Engineer: What surface does this nanobody cover on its target, an archaeal HD domain-containing protein?

Analyst: A mostly helical patch with adjoining loops, mixing hydrophobic and charged side chains. All structures and outcomes here are computed, not measured by experiment.

Engineer: The target sequence is MNKRCEEVLRRYFAEVPFIIEKACELAESMLGEGSHGLSHTIRVLDLALQIGRVEGANLEVLALAAILHDIARPLEDKGRIKDHAQEGARIVRSFLSKLRYPHVDEVAHAIEAHRFSTNIEPRTLEAKILSDADKIDALGAIGIARVFMYAGEKGRSIEDSIKHFEEKILRLKDLMYTETGKRIAQERHKIVEEFVNILKKELI

The starting nanobody, numbered sequentially rather than by an antibody scheme, is QVQLVETGGGLVQPGGSLRLSCTASGFTFSIIATTWYRQAPGKQRELVAVIISMIDYINYTDSVRGRFTISRDNTKNMVYLQMNSLKPEDTAVYYCNVNRGGSWGQGTQVTVSS

Folding the sequences together gives this model.
């Protein structure tokens, strides 16, 4: 099991369930480096479990959904699939069913519903928390760093990155489902808002 | 320490075939994804094919779909890339990877020319 996966999971599980260990192995093998790589998944796992503990979620379902939510992302980024949430959910249904996990549908639903573009509303607390955690990782200092990592990968200008902050990132705090998610998002939003204001002044 | 070794490259005429092999030390290919990448001179490394053997999941980049086949041999702990109907644009160094340890192997050169 990946050391970073283990370090996070030991804060929430006395013994890490076998199925969660295997999920970390699969996610590591599918995900590389970059703005949507394994490091993002590990941060989302930690955020999701922090929120889930406060909100009373099923932490096992939530951990599996968070670990596996982006595994199809490398396929989507090359235009090979329409949406990594749909293909990811399909892979995850097969994976968890093969390992005889009893709550396959709850994990797959959270993954299907974690992106706005799928038009699938999260119907469960775990799906709502995963959605919140994924958006929160686009906020704060780490969210700022991720925008510019992506800009470097894609040749995006600083000006186009500012447009991305204004059109998407600075609106994310208003899309939270949980009270805990709202609180964290508000705190991180302030950091992004201040950064963008300063950056725009320096570019003149 | 996980190590992956690519073999099976070579020089071949257009329309020819090659089979690439990926061998591993330090783990078994059963549960994880194994990906073939390629890198042509002056270009970025690109995904070619992926296999998740436990669930029989396979996907390919469009330019090789129908010509290349990724597979696993459970008895030999190997992953293969069968490359048929090879074209000059398939010329590249080919790598297999499981994204463990963060390093790339030496790869195997495939050259398609007359």

Each variant is compared with the reference, the best design so far. True or false: with I31V and N99R, the binder no longer binds as well.

Analyst: False; predicted binding is about the same. In CDR1, valine only grazes the target's Lys22 and Phe95, where isoleucine packs. In CDR3, arginine trades asparagine's hydrogen bonds to the target backbone at Ser29 and Leu31 for contact with Glu28. The effects could be small or could cancel. The reference stays.

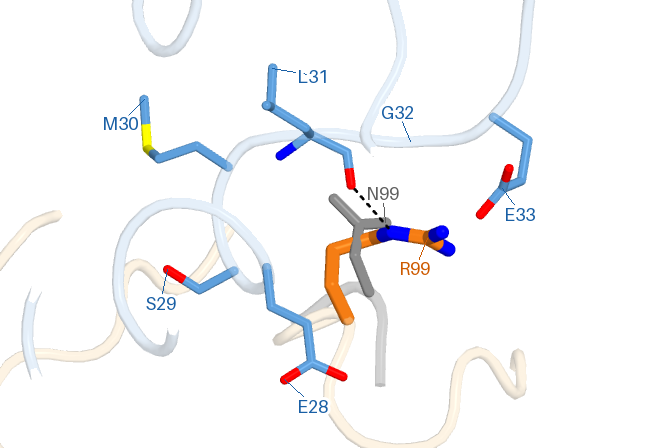
N99R near target Glu28 and Ser29, with the old side chain gray, the new one orange and target residues blue. Each close-up shows one of several predicted models, with close polar atoms joined by dashes; a bond that most other predictions lack is treated as absent in the text.

Engineer: Tighter or looser binding after R100W?

Analyst: Looser, by prediction. Arg100 in CDR3 forms a salt bridge with the target's Glu28. Tryptophan lies against Glu25 instead, with no charge to offer, and CDR1 loses packing on target Ser29 and Met30.

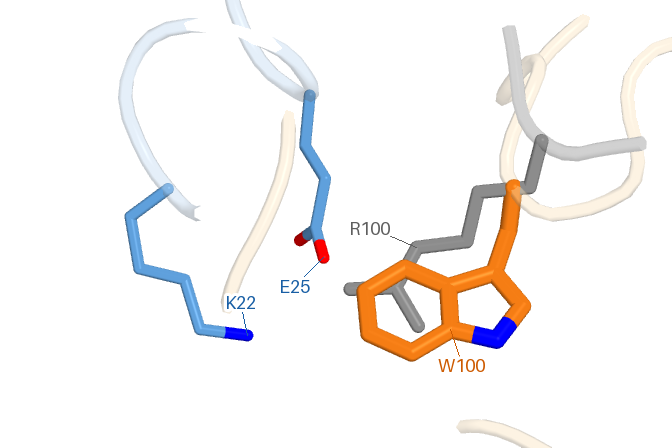
R100W near target Lys22 and Glu25, with the old binder laid onto the new pose.

Engineer: Is binding better after A33L, or not?

Analyst: Not. It's predicted to be far worse. Ala33 in CDR1 nestles against target Ser29 and Met30. Leucine keeps the backbone hydrogen bond to Ser29, but the binder shifts, pulling its Ile32 off Glu25 and Ser29. Despite new contacts elsewhere, the larger side chain seems not to fit.

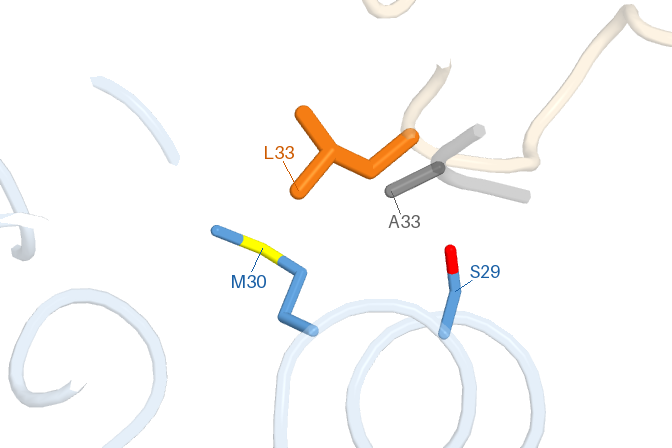
A33L beside target Ser29 and Met30.

Engineer: How does I55L alter the way the binder recognises the target?

Analyst: Modelled recognition worsens. Ile55 in CDR2 spans the target's Ile91, Ser94 and Phe95, while leucine keeps only Phe95. The binder's Met54 also leaves Phe95, though it gains a backbone hydrogen bond to Lys98. The two side chains are equal in size, so branching probably matters.

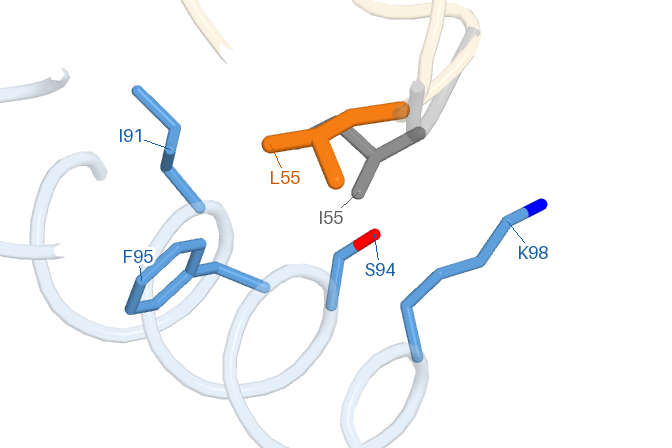
I55L with target Ile91, Ser94, Phe95 and Lys98.

Engineer: Does the variant with I31M and I55V hold on more tightly?

Analyst: Seemingly not; its predicted grip stays similar. Methionine keeps target Lys22 and swaps Phe95 for Leu99. Valine loses Ile91 but keeps Ser94 and Phe95. It branches near the backbone like isoleucine, which may help, though the pairing obscures each change's effect. Neither is kept.

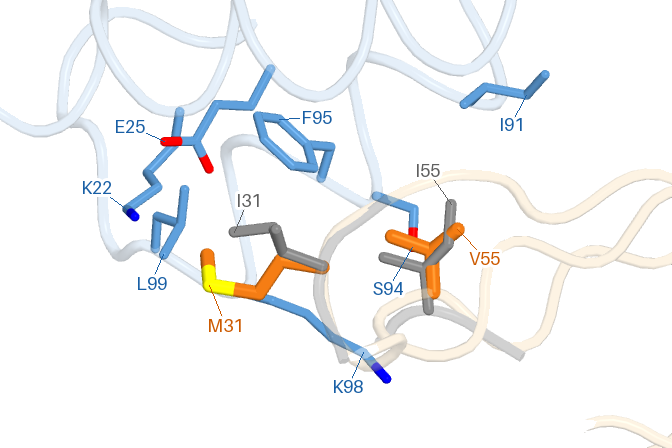
I55V and I31M with target Lys22, Ile91, Ser94, Phe95 and Leu99.

Engineer: True or false: with A33W and R100N, the binder falls behind the reference.

Analyst: True, predicted binding is far worse, with no reliable placement on the target. Tryptophan may crowd target Ser29 and Met30, and asparagine cannot replace the salt bridge to Glu28. Either or both could be responsible.

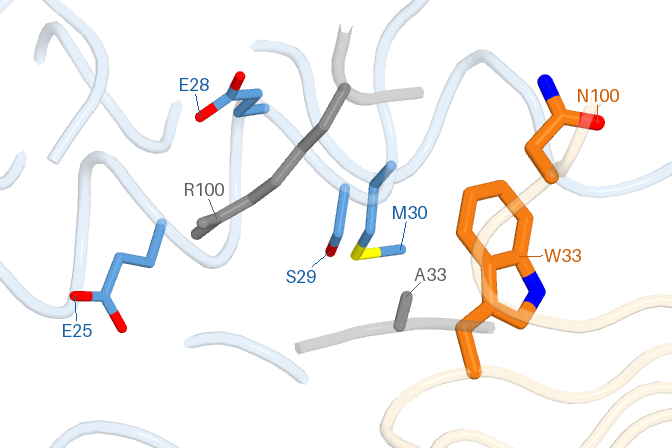
A33W and R100N with target Glu28, Ser29 and Met30.

Engineer: Tighter or looser after I52L?

Analyst: Much looser, in the prediction. Ile52 in CDR2 rests on the target's Leu26 and Met30, and with leucine no convincing complex emerges. This hydrophobic spot appears to demand a particular shape.

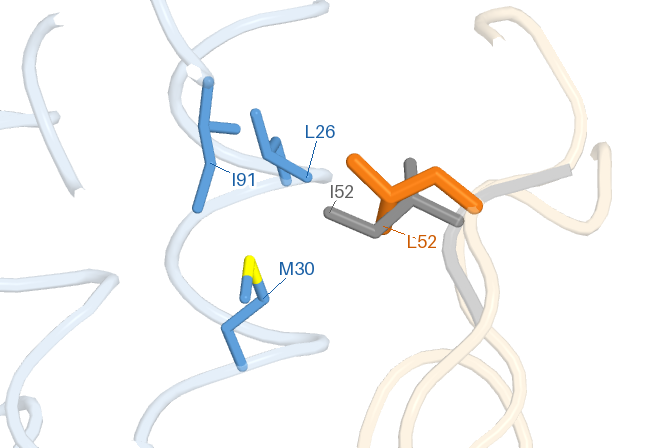
I52L with target Leu26, Met30 and Ile91.

Engineer: Is binding better with I32Y and I55L together?

Analyst: No, it's computed to be far worse. Tyrosine keeps target Ser29 but loses Glu25, leucine again misses Ile91, and the binder's Tyr57 comes off Leu75. Since I55L alone does less harm, tyrosine probably adds to the damage.

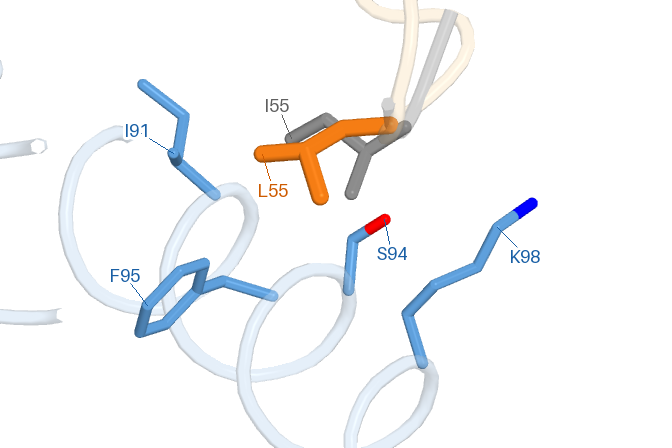
I55L with target Ile91, Ser94, Phe95 and Lys98.

Engineer: How does I32R alter recognition?

Analyst: Predicted recognition improves. Arginine keeps isoleucine's packing on target Glu25 and Ser29 and adds a salt bridge to Glu28, so a positive charge seems to suit this acidic stretch. The binder's Asn99 moves its hydrogen bond from Ser29 to Glu28, and Arg100 now lies against the target's Leu31. This becomes the reference.

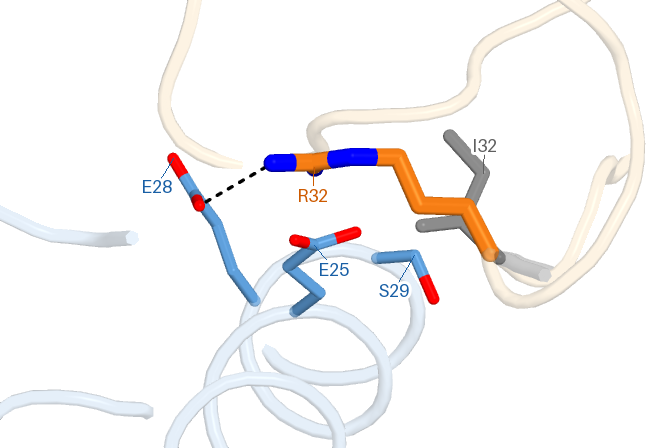
I32R with target Glu25, Glu28 and Ser29.

Engineer: On that background, does the R100W variant hold on more tightly?

Analyst: Seemingly not; its modelled grip loosens greatly, and its position becomes uncertain. Arg100 here lies along the target's loop at Leu31 and Gly32, where a rigid double ring may be too bulky.

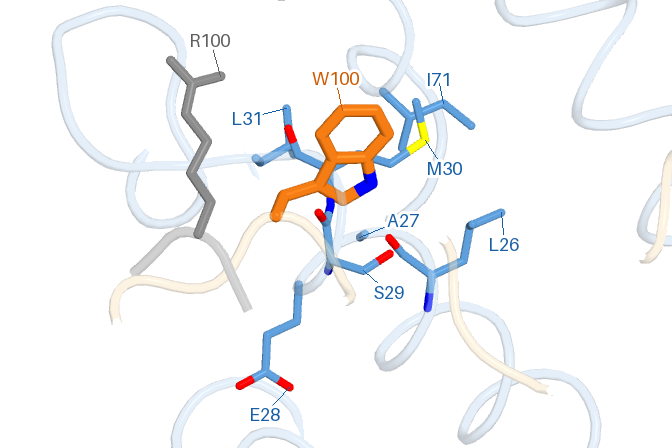
R100W near target Met30 and Leu31, with the variant laid onto the earlier design's pose.

Engineer: True or false: with R32M, the binder no longer matches the reference.

Analyst: True, it's expected to bind less well. Methionine is long but uncharged, and only brushes target Glu25 and Ser29. The salt bridge to Glu28 goes, as do the binder Asn99's contacts with that glutamate. Length alone appears insufficient.

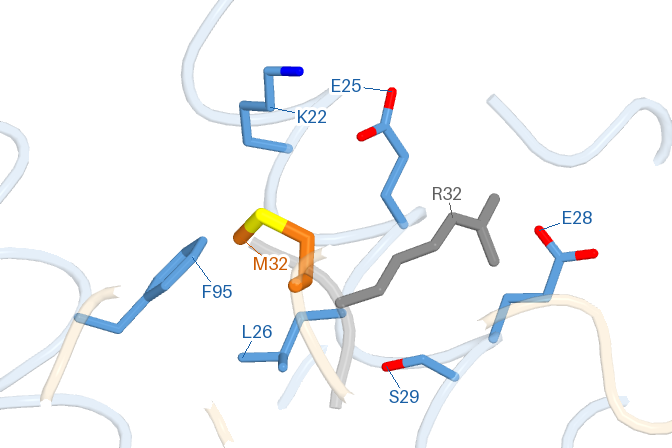
R32M with target Glu25, Glu28 and Ser29.

Engineer: Tighter or looser after R100Y?

Analyst: Looser, as modelled. Tyrosine covers the target's Leu31 and Gly32 just as arginine does, but the binder's Arg32 loses its packing on Glu25. The contacts explain little beyond that.

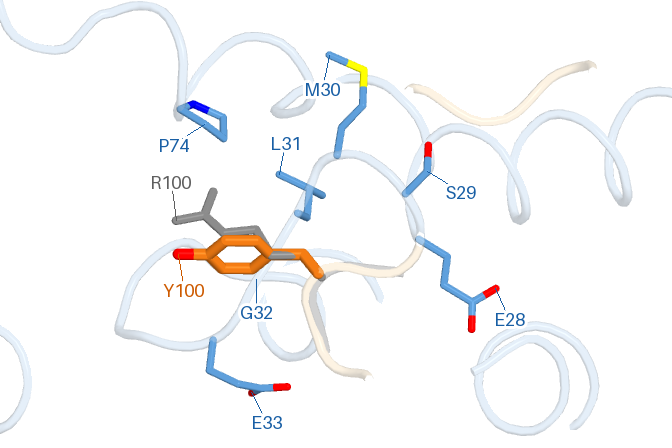
R100Y beside target Leu31 and Gly32.

Engineer: Is binding better after R32N, or not?

Analyst: Not. The prediction is far worse. Short, neutral asparagine keeps only target Glu25, and Glu28 loses both the salt bridge and its hydrogen bond from the binder's Asn99. New contacts with target Met30, Pro74 and Leu75 don't compensate. Both reach and charge seem to count.

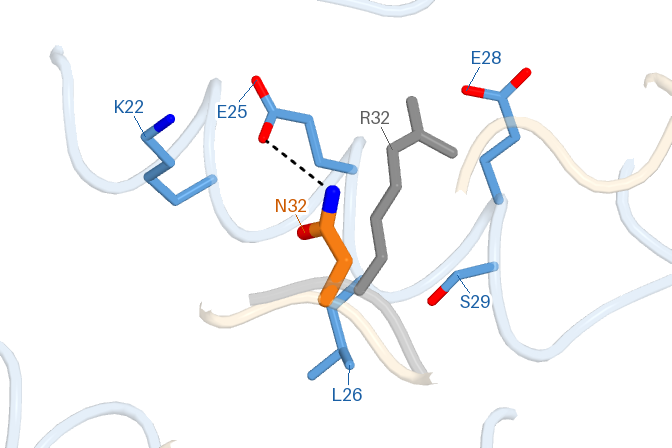
R32N with target Glu25, Glu28 and Ser29.

Engineer: What does Y57V do to recognition?

Analyst: It worsens sharply in the model, leaving no dependable binding position. Tyr57 in CDR2 packs against the target's Leu75, Glu87 and Ile91 and hydrogen-bonds to Glu87. Valine has neither the ring's reach nor its hydroxyl, which likely explains the loss.

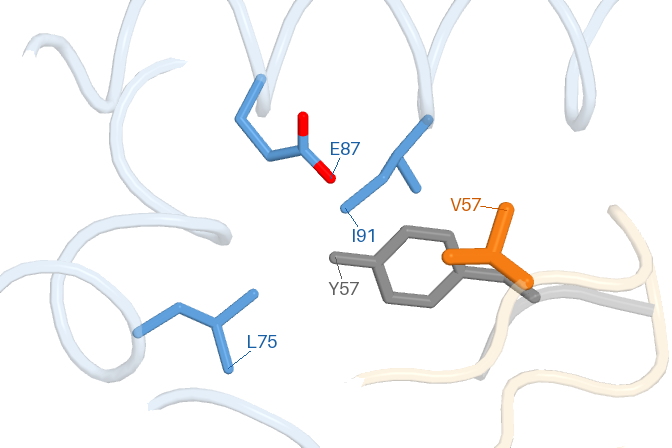
Y57V with target Leu75, Glu87 and Ile91, the variant laid onto the earlier design's pose.

Engineer: Does the variant with M54F and V98Q hold on more tightly?

Analyst: Seemingly yes, by prediction. In CDR2, phenylalanine keeps methionine's contacts with target Phe95, Lys98 and Leu99 and adds a backbone hydrogen bond to Lys98. In CDR3, glutamine, like valine before it, only skims the target around Ser29. An aromatic ring plausibly suits that hydrophobic patch, but neither change is tested alone. Both enter the reference.

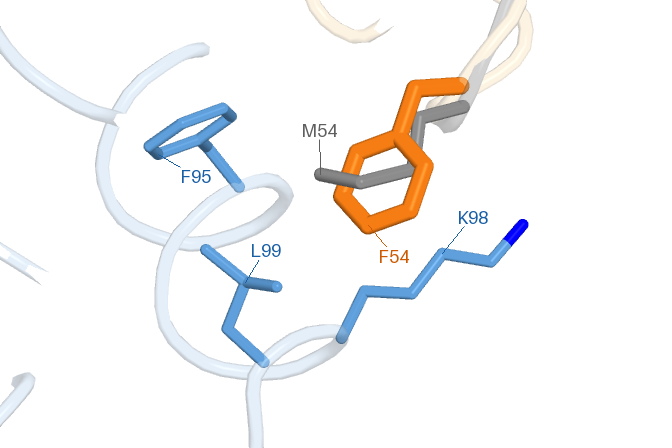
M54F with target Phe95, Lys98 and Leu99.

Engineer: True or false: with R100P, the binder no longer binds as well.

Analyst: False; it's now predicted to bind better. Arginine at this stage hydrogen-bonds to the backbone of target Met30. Proline gives that up, keeps the target's Leu31 and Gly32, and adds Ser29. Its compact ring may fit the loop and stiffen CDR3, with the binder's Arg32 already supplying the charge for Glu28. The change is carried forward.

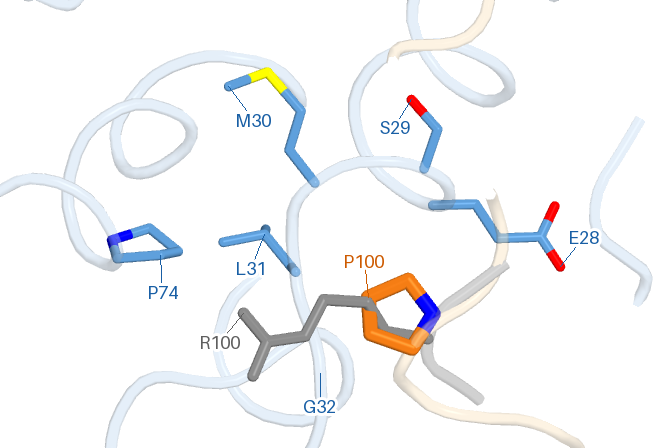
R100P with target Ser29, Leu31 and Gly32.

Engineer: Tighter or looser after A33K?

Analyst: Far looser, computationally. Lysine keeps the backbone hydrogen bond to target Ser29 and packs on Ser29 and Met30, and the binder's Asp56 gains a salt bridge to Lys98. But binder Ile31 leaves Phe95, and Pro100 leaves the target's Leu31. As with leucine, extra bulk here probably unsettles the surrounding fit.

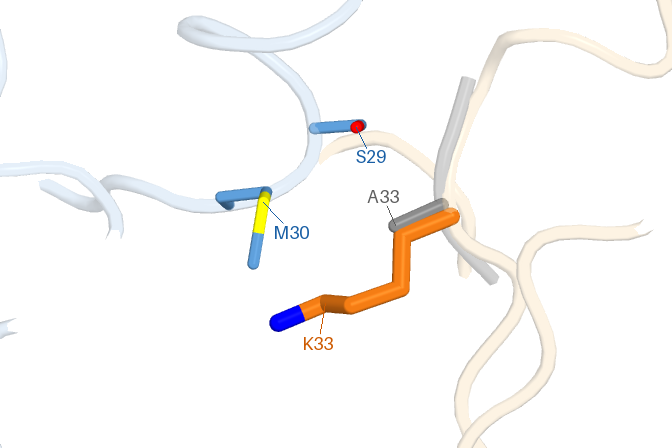
A33K beside target Ser29 and Met30.

Engineer: Which design is best overall?

Analyst: The one carrying I32R, M54F, V98Q and R100P. It has a confidently modelled interface and is predicted to bind far better than the starting design.

Its sequence is QVQLVETGGGLVQPGGSLRLSCTASGFTFSIRATTWYRQAPGKQRELVAVIISFIDYINYTDSVRGRFTISRDNTKNMVYLQMNSLKPEDTAVYYCNQNPGGSWGQGTQVTVSS

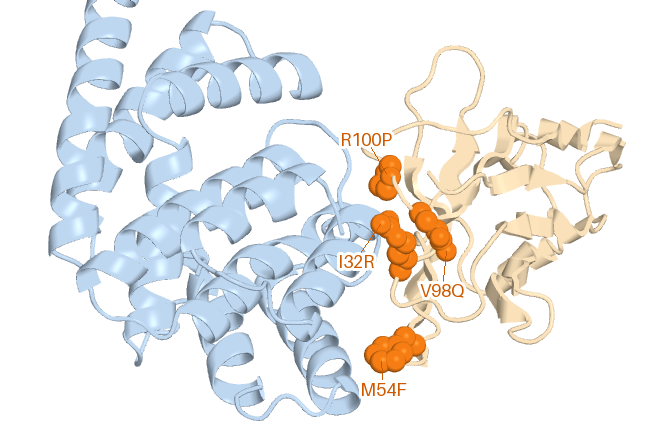
The final complex, with the target pale blue, the binder pale orange and side chains that differ from the start as orange spheres.

Engineer: So what does this target want from a binder?

Analyst: The predictions favor a closely fitted hydrophobic CDR2. That means Ile52 on target Leu26 and Met30, Ile55 across Ile91, Ser94 and Phe95, and Tyr57 reaching Leu75 and Glu87. Phe54 fits against target Phe95, Lys98 and Leu99, though its gain comes paired with Gln98 in the binder.

They also favor a long, positive side chain at binder position 32 for target Glu28, a small alanine at 33 and, with Arg32 in place, a compact proline at 100. Binder positions 31 and 99 look more tolerant, judging only from paired changes. The predictions argue against bulk at 33, aromatic rings at 100, leucine at 52 or 55, and giving up either the arginine at 32 or the tyrosine at 57.